The target is a bacterial head decoration protein.

Target sequence: MQASKTMTIEVSEIVDGRHPALIIRKEAVKGKGQIVPGQILAIKDGKVLPYVKGDSTAGTAFGVATTPADTAQGKDDGVNVLVHGTCRAALVVTGSGVADQADLDALALRGVWAF

Starting nanobody, numbered sequentially along its chain: QVQLQESGGGLVQAGGSLRLSCAASERTFSTFSMGWFRQGPGKEREFAAAITRDGGSTYYADSVKGRFTISRDNDKNTVYLQMNSLKPDDTAVYYCAAAPSNYESRLLKGRYYAYWGQGTQVTVSS

Co-folded model of the target and the binder:
Amino acid sequence: MQASKTMTIEVSEIVDGRHPALIIRKEAVKGKGQIVPGQILAIKDGKVLPYVKGDSTAGTAFGVATTPADTAQGKDDGVNVLVHGTCRAALVVTGSGVADQADLDALALRGVWAF
Amino acid sequence: QVQLQESGGGLVQAGGSLRLSCAASERTFSTFSMGWFRQGPGKEREFAAAITRDGGSTYYADSVKGRFTISRDNDKNTVYLQMNSLKPDDTAVYYCAAAPSNYESRLLKGRYYAYWGQGTQVTVSS
């Protein structure tokens, strides 16, 4: 165990300063690959996973990752997630590429507004 | 899910050339920027080259600039790395990766790449 490990939080790249941000830390569902900063996340049973538009499990936006995570077994998979506030729309992504307007609308319904 | 498969690695003499290919299994390949990373013996994985999703911009690490050329063929869902004037220091496992972002600052950093290949070994003998 590394007691001195430093975590870099890249909040300033994705978060827009127009509205106070609420960022919380969540564990990720294992075996979901790499989570990248700016990625829309869904939530299941208290753990986050990549948002997939239209999916019965992962189709409801929860927030936007502000830090990366490797969800492989045995990795530290904690993710800082913007769950309320404003962010830079050009930097918001899904597993299929840059977020489209429908993706951004889904975030807005959750109180995460991308500009 | 994007699955990436590198090919074209092998043993080559210093001064020689090699072309790596990375085939993607996904019909949305054109929505990703693509990058090549490499990991030499006992070293951390490092950025080598990247190309934006439309092919309009390319970026290179200083250590390979002028010798390596990245290109893509969106009709074949393939990205290439042409490596010329190879040196023993280019010996590494080369990884292809896909990023959903198009921003240069993100394309230089592995943490912005969501999908990775298994890697192909390149060995440059003196």
């Amino acid at each position: 165990m590394q007691a001195s490990k430093t975590m870099t939080i890249e909040v300033s790249e994705i978060v827009d300063g127009r509205h106070p941000a609420l960022i919380i830390r969540k564990e990720a569902v294992k075996g979901k690959g790499q989570i990248v900063p700016g990625q829309i996340l869904a939530i299941k049973d208290g753990k986050v996973l990549p948002y997939v538009k239209g999916d019965s499990t992962a189709g409801t936006a929860f927030g936007v990752a502000t830090t990366p995570a490797d969800t492989a077994q045995g990795k530290d998979d904690g993710v800082n997630v913007l769950v309320h506030g404003t962010c830079r729309a050009a930097l918001v992504v899904t597993g299929s590429g840059v977020a489209d307007q429908a993706d951004l609308d889904a975030l807005a319904l959750r109180g995460v507004w991308a500009f | 899910q994007v699955q990436l498969q590198e090919s074209g690695g092998g043993l080559v003499q210093a001064g020689g050339s090699l072309r790596l290919s990375c085939a993607a299994s996904e019909r949305t390949f054109s929505t990703f920027s693509m990058g090549w990373f490499r990991q030499g013996p006992g070293k951390e994985r490092e950025f080598a080259a990247a190309i934006t999703r439309d092919g309009g911009s390319t970026y290179y690490a200083d250590s390979v600039k002028g010798r390596f050329t990245i290109s893509r063929d969106n009709d074949k869902n393939t990205v290439y790395l042409q490596m010329n004037s190879l040196k023993p220091d280019d010996t590494a496992v080369y990884y292809c990766a896909a990023a959903p972002s198009n921003y240069e600052s993100r394309l230089l950093k592995g943490r912005y790449y969501a999908y990775w290949g298994q890697g192909t070994q390149v060995t440059v003998s003196s």

All structures here are predicted, and every reported effect rests on a computed assessment of the interface, not a measurement.

## Round 1: position 103

The binder's Y103, in CDR3, rests against the target's L91. Changing Y to F at position 103 is predicted to be a major setback for binding. The variant has no reliable placement on the target. Only a hydroxyl has gone, and the known contact doesn't explain why that costs so much.

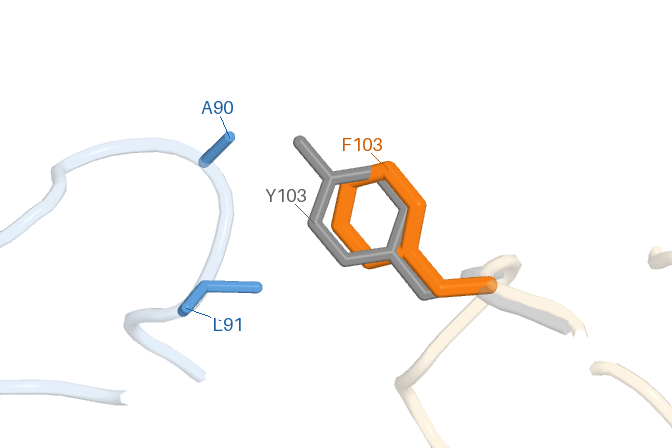
Y to F at position 103, overlaid on the earlier pose near target A90 and L91, with the old side chain gray, the new one orange and target residues blue. Each close-up shows one of several predicted models, with close polar atoms joined by dashes; the description keeps to bonds found in a majority of the models.

## Round 2: position 32

In CDR1, F32 lies against the target's G95 and S96. The binder bearing F to D at position 32 is expected to stick far less well than the best design so far, still the starting nanobody. No convincing pose emerges. A flat ring can cover a glycine-containing loop, which a short, charged aspartate probably cannot.

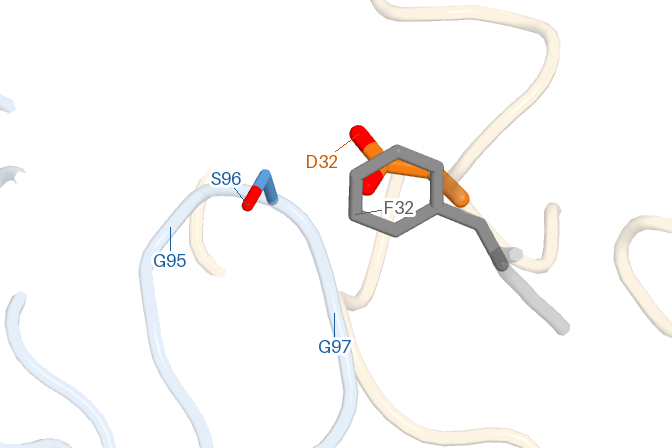
F to D at position 32, beside target G95, S96 and G97.

## Round 3: position 100

P100, in CDR3, nestles against the target's V93 and G97. For P to H at position 100, the predicted verdict on binding is much worse. The complex becomes uncertain. Proline offers a compact nonpolar surface and restrains the backbone, and histidine may give up both advantages.

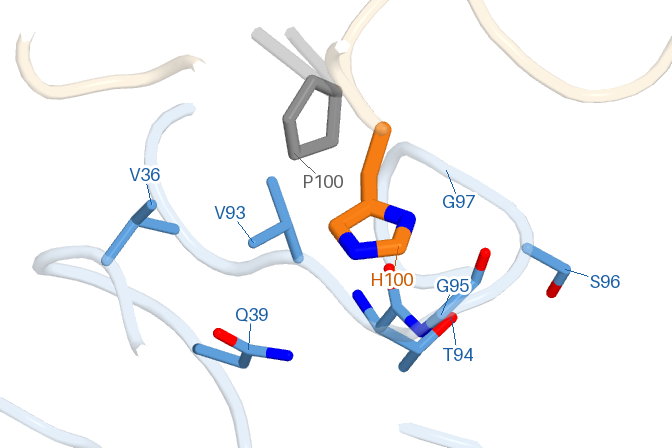
P to H at position 100, with target residues including V93 and G97.

## Round 4: position 32

The next mutation is F to E at position 32, replacing the ring that covers the target's G95 and S96. Following this change, the target should be bound far more weakly, according to the prediction. Again there is no dependable pose. Glutamate reaches farther than aspartate, so the trouble is probably the charge or the missing ring more than length.

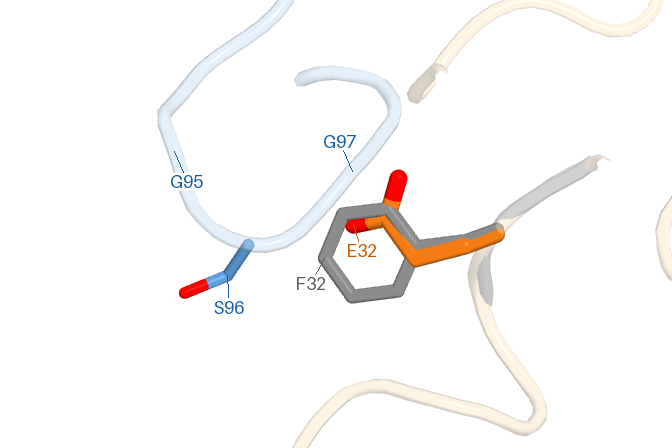
F to E at position 32, overlaid on the earlier pose near target G95, S96 and G97.

## Round 5: position 106

The binder's R106, in CDR3, forms a salt bridge with the target's E13, hydrogen bonds to the backbone of P37 and L91, and leans on L91. Introducing R to H at position 106 is a predicted setback for binding. The binder's placement is unresolved. Histidine is shorter and mostly uncharged, so it may struggle to span those partners.

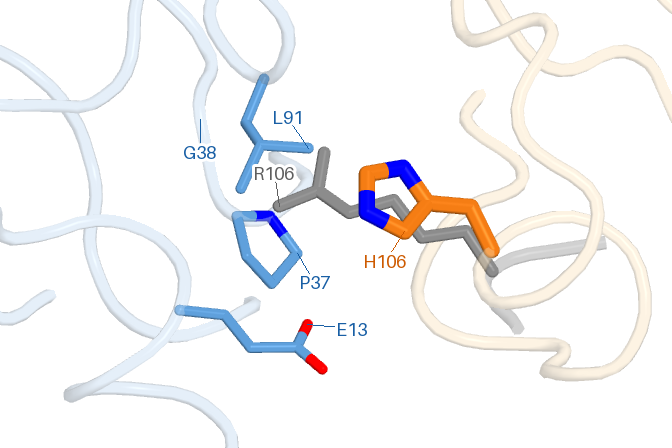
R to H at position 106, among target E13, P37, G38 and L91.

## Round 6: positions 106, 111, 112 and 113

This round combines R to K at positions 106 and 111, Y to M at position 112 and Y to H at position 113. On the target, R106 engages E13, P37 and L91, while R111 pairs with E10's charge and touches P68. Y112 hydrogen bonds to E10 and E13 and rests on P37, and Y113 grazes Q34 and V36.

This variant is predicted to stick less well than the best design so far. It has no trustworthy pose. The lysines retain positive charge, but methionine cannot reproduce tyrosine's hydrogen bonds. That may matter, though no single mutation can be blamed.

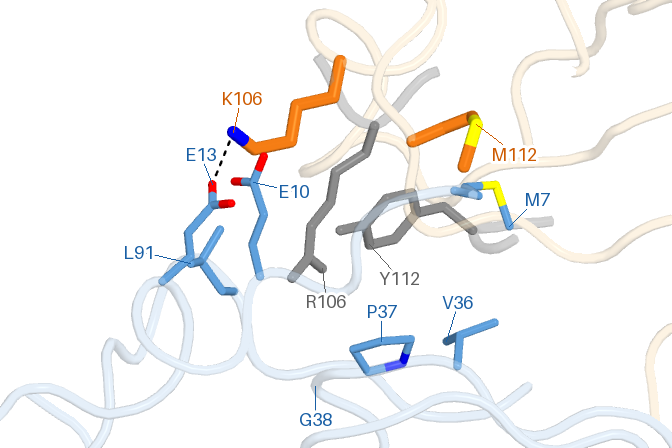
R to K at position 106 and Y to M at position 112, with target residues including E10, E13, P37 and L91.

## Round 7: positions 32, 100, 106 and 114

The mutations are F to S at position 32, P to Y at position 100, R to W at position 106 and A to Y at position 114. F32 and P100 cover the target's loop from V93 to G97, R106 holds E13, P37 and L91, and A114 just brushes Q34 and V36.

The computed verdict is much poorer binding, with no clear placement. Losing both F32 and P100 could be enough, given their single mutations, so this says little about the other two changes.

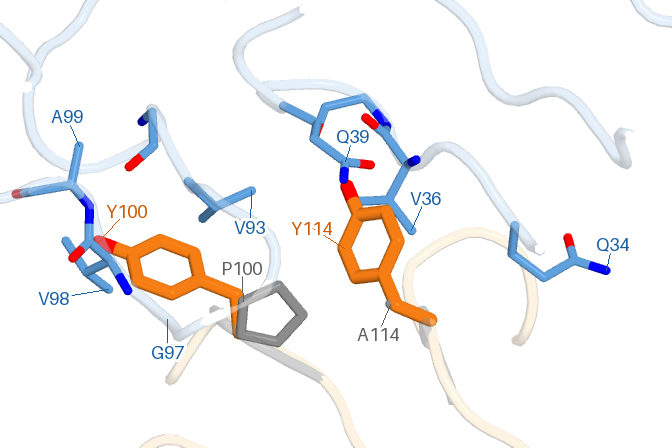
P to Y at position 100 and A to Y at position 114, overlaid on the earlier pose near target Q34, V36, V93 and G97.

## Round 8: position 106

R to N at position 106 replaces the arginine linking the target's E13, P37 and L91. Afterward, the target is expected to be bound far less well. No credible complex is found. Asparagine can hydrogen bond, but is probably too short to bridge this site.

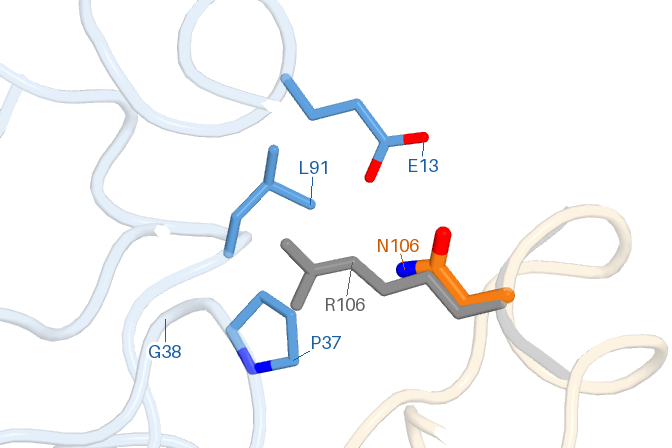
R to N at position 106, overlaid on the earlier pose near target E13, P37, G38 and L91.

## Round 9: positions 103, 112, 113 and 115

Here the binder takes Y to W at position 103, Y to F at positions 112 and 113, and Y to T at position 115. On the target, Y103 touches L91, Y112 engages E10, E13 and P37, Y113 skims Q34 and V36, and Y115 hydrogen bonds to G95's backbone.

Together these are a large predicted setback for binding, and the pose is uncertain. Lost hydrogen bonds from Y112 and Y115 are a plausible cause, but the effects cannot be separated.

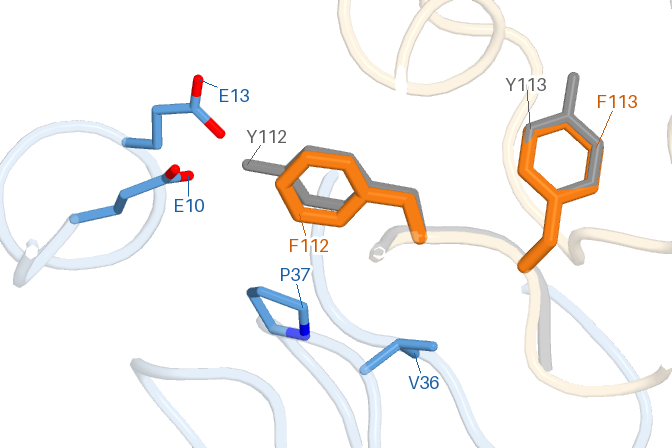
Y to F at positions 112 and 113, overlaid on the earlier pose near target E10, E13, V36 and P37.

## Round 10: position 31

T31, in CDR1, hydrogen bonds to the backbone of the target's S96. The binder bearing T to L at position 31 is modelled as sticking less well than the best design so far. Its placement is unclear. Leucine's greasy side chain may be a poor neighbor for this polar loop edge.

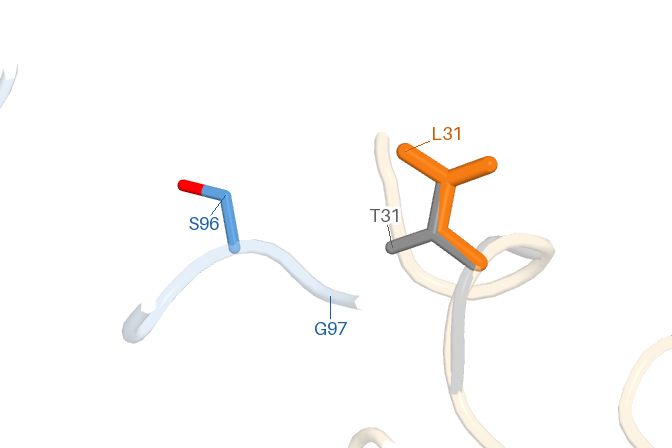
T to L at position 31, overlaid on the earlier pose near target S96 and G97.

## Round 11: position 106

R to Y at position 106 puts a ring where arginine meets the target's E13, P37 and L91. The predicted verdict is far weaker binding, so the starting nanobody stays in place. Without a reliable pose the cause is open, but tyrosine alone seems unable to replace arginine's polar contacts.

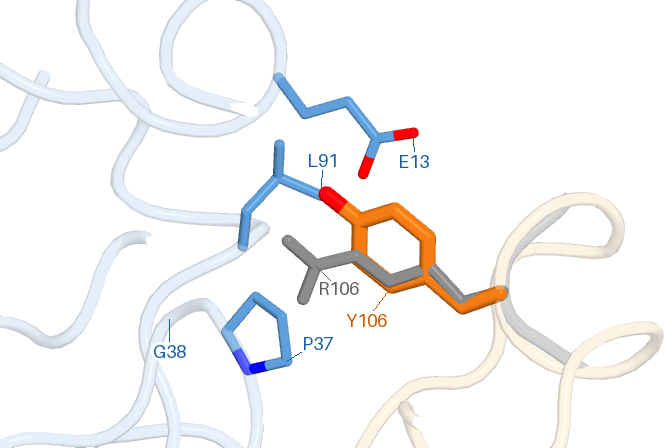
R to Y at position 106, overlaid on the earlier pose near target E13, P37, G38 and L91.

## Round 12: position 114

A114, in CDR3, hardly reaches the target's Q34 and V36. Following A to L at position 114, the target is predicted to be bound far better, and this becomes the best design so far. L114 settles against V36 and G95. Its branched, nonpolar side chain probably fills space that alanine leaves empty between two target loops.

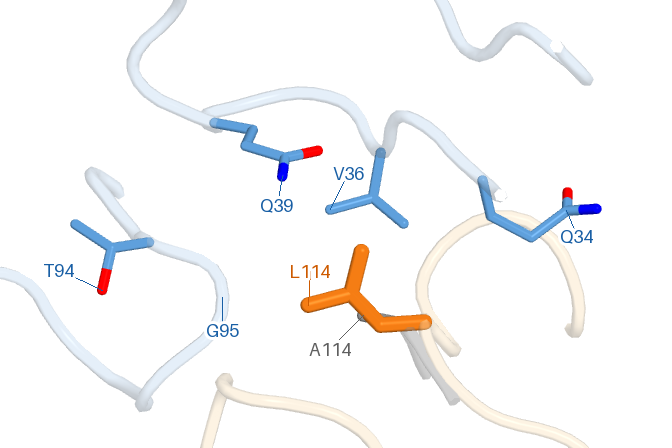
A to L at position 114, with target residues including Q34, V36 and G95.

## Round 13: position 102

N102, in CDR3, has no consistent contact with the target. Introduced alongside L114, N to P at position 102 is a predicted improvement for binding and is carried forward. P102 only grazes the target's V98. So light a touch explains little, and proline may instead help by stiffening CDR3 in a useful shape.

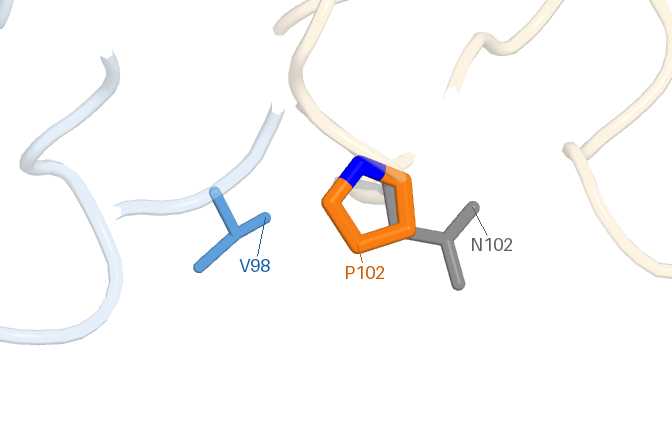
N to P at position 102, beside target V98.

## Round 14: positions 31, 103, 106 and 111

This round brings T to K at position 31, Y to R at position 103, R to W at position 106 and R to N at position 111. In the best design so far, T31 bonds to the target's S96 backbone, Y103 rests on A90, R106 bonds to P37's backbone and touches L91, and R111 lies against P68.

The binder bearing all four is expected to stick better, and they are kept. R103 forms a salt bridge with the target's E13 and touches L91. W106 hydrogen bonds to E13 and lies across E13, I14 and L91. N111 stays on P68, while K31 only brushes S96 and G97. Elsewhere, Y115 gains packing against G95 as F32 loses it, and P100 loses a backbone hydrogen bond to V98.

Plausibly, R103 supplies the positive charge near E13 while tryptophan covers the nonpolar patch. No mutation can be credited alone, and W106 also appeared in round 7's poorer design.

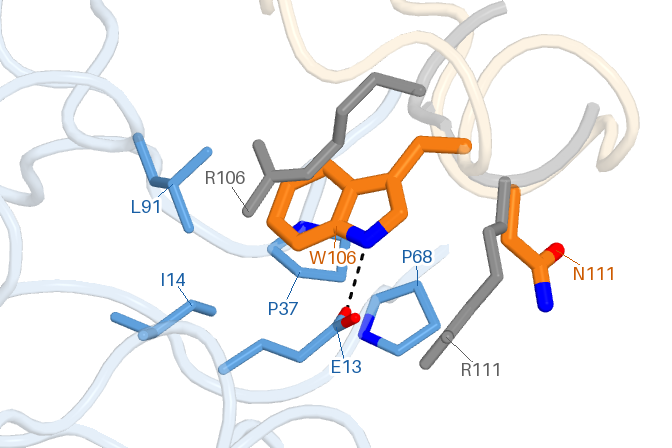
R to W at position 106 and R to N at position 111, with target E13, I14, P37, P68 and L91.

## Round 15: positions 100, 101, 106 and 111

The mutations are P to N at position 100, S to F at position 101, W to Y at position 106 and N to I at position 111. On the target, P100 sits on V93 and G97, S101 skims L91 and V93, W106 engages E13, I14 and L91, and N111 touches P68.

The computed verdict is much worse binding than the best design so far, so none is kept. The pose shifts. N100 touches V93 and bonds to the backbone of P37 and L91, while F101 lies against I14, P37 and L91. Y106 moves onto E10 and E13, and I111 keeps P68 and bonds to Q34 through its own backbone.

Meanwhile, the binder's F32, R103 and L114 lose their packing on S96, L91 and Q34, respectively. The bulky F101 may displace the binder, with the new contacts failing to make up the loss.

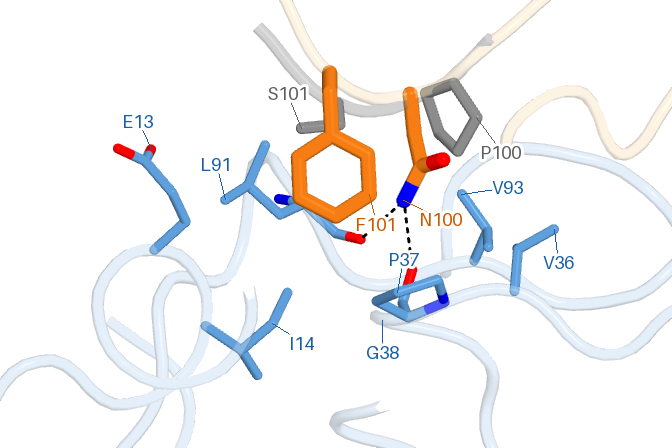
P to N at position 100 and S to F at position 101, with the old binder overlaid on the new pose near target I14, P37, L91 and V93.

## What the target wants

The best design overall comes from round 14. It carries K31, P102, R103, W106, N111 and L114, has a confidently modelled interface and is predicted to bind far better than the start.

Final sequence: QVQLQESGGGLVQAGGSLRLSCAASERTFSKFSMGWFRQGPGKEREFAAAITRDGGSTYYADSVKGRFTISRDNDKNTVYLQMNSLKPDDTAVYYCAAAPSPRESWLLKGNYYLYWGQGTQVTVSS

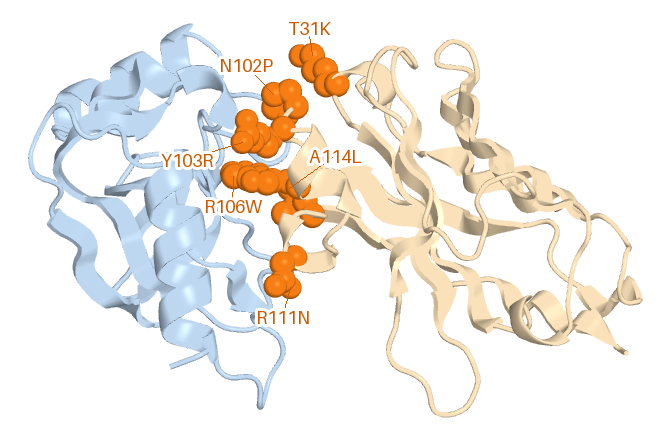
The whole final complex, with the target pale blue, the binder pale orange and side chains that differ from the start as orange spheres.

The predictions favor close, largely nonpolar coverage of the target's loops. On the binder, that means a ring at position 32 against S96, prolines at 100 and 102 along V93, G97 and V98, and tyrosine at 115 bonding to G95's backbone. The clearest single gain is leucine at 114, against Q34, V36 and G95.

At the target's helices, they favor polar partners for the glutamates alongside cover for I14 and L91. R103 and W106 together serve E13 and that patch, while Y112 bonds to E10 and rests on P37. Position 111 touches P68 and need not be charged in this setting.

The predictions argue against acids at 32, leucine at 31, phenylalanine at 103 and replacing P100. They also discourage swapping R106 for histidine, asparagine or tyrosine on its own. Arginine is successfully replaced there only in a design that gains another at 103, so the two positions are best considered together.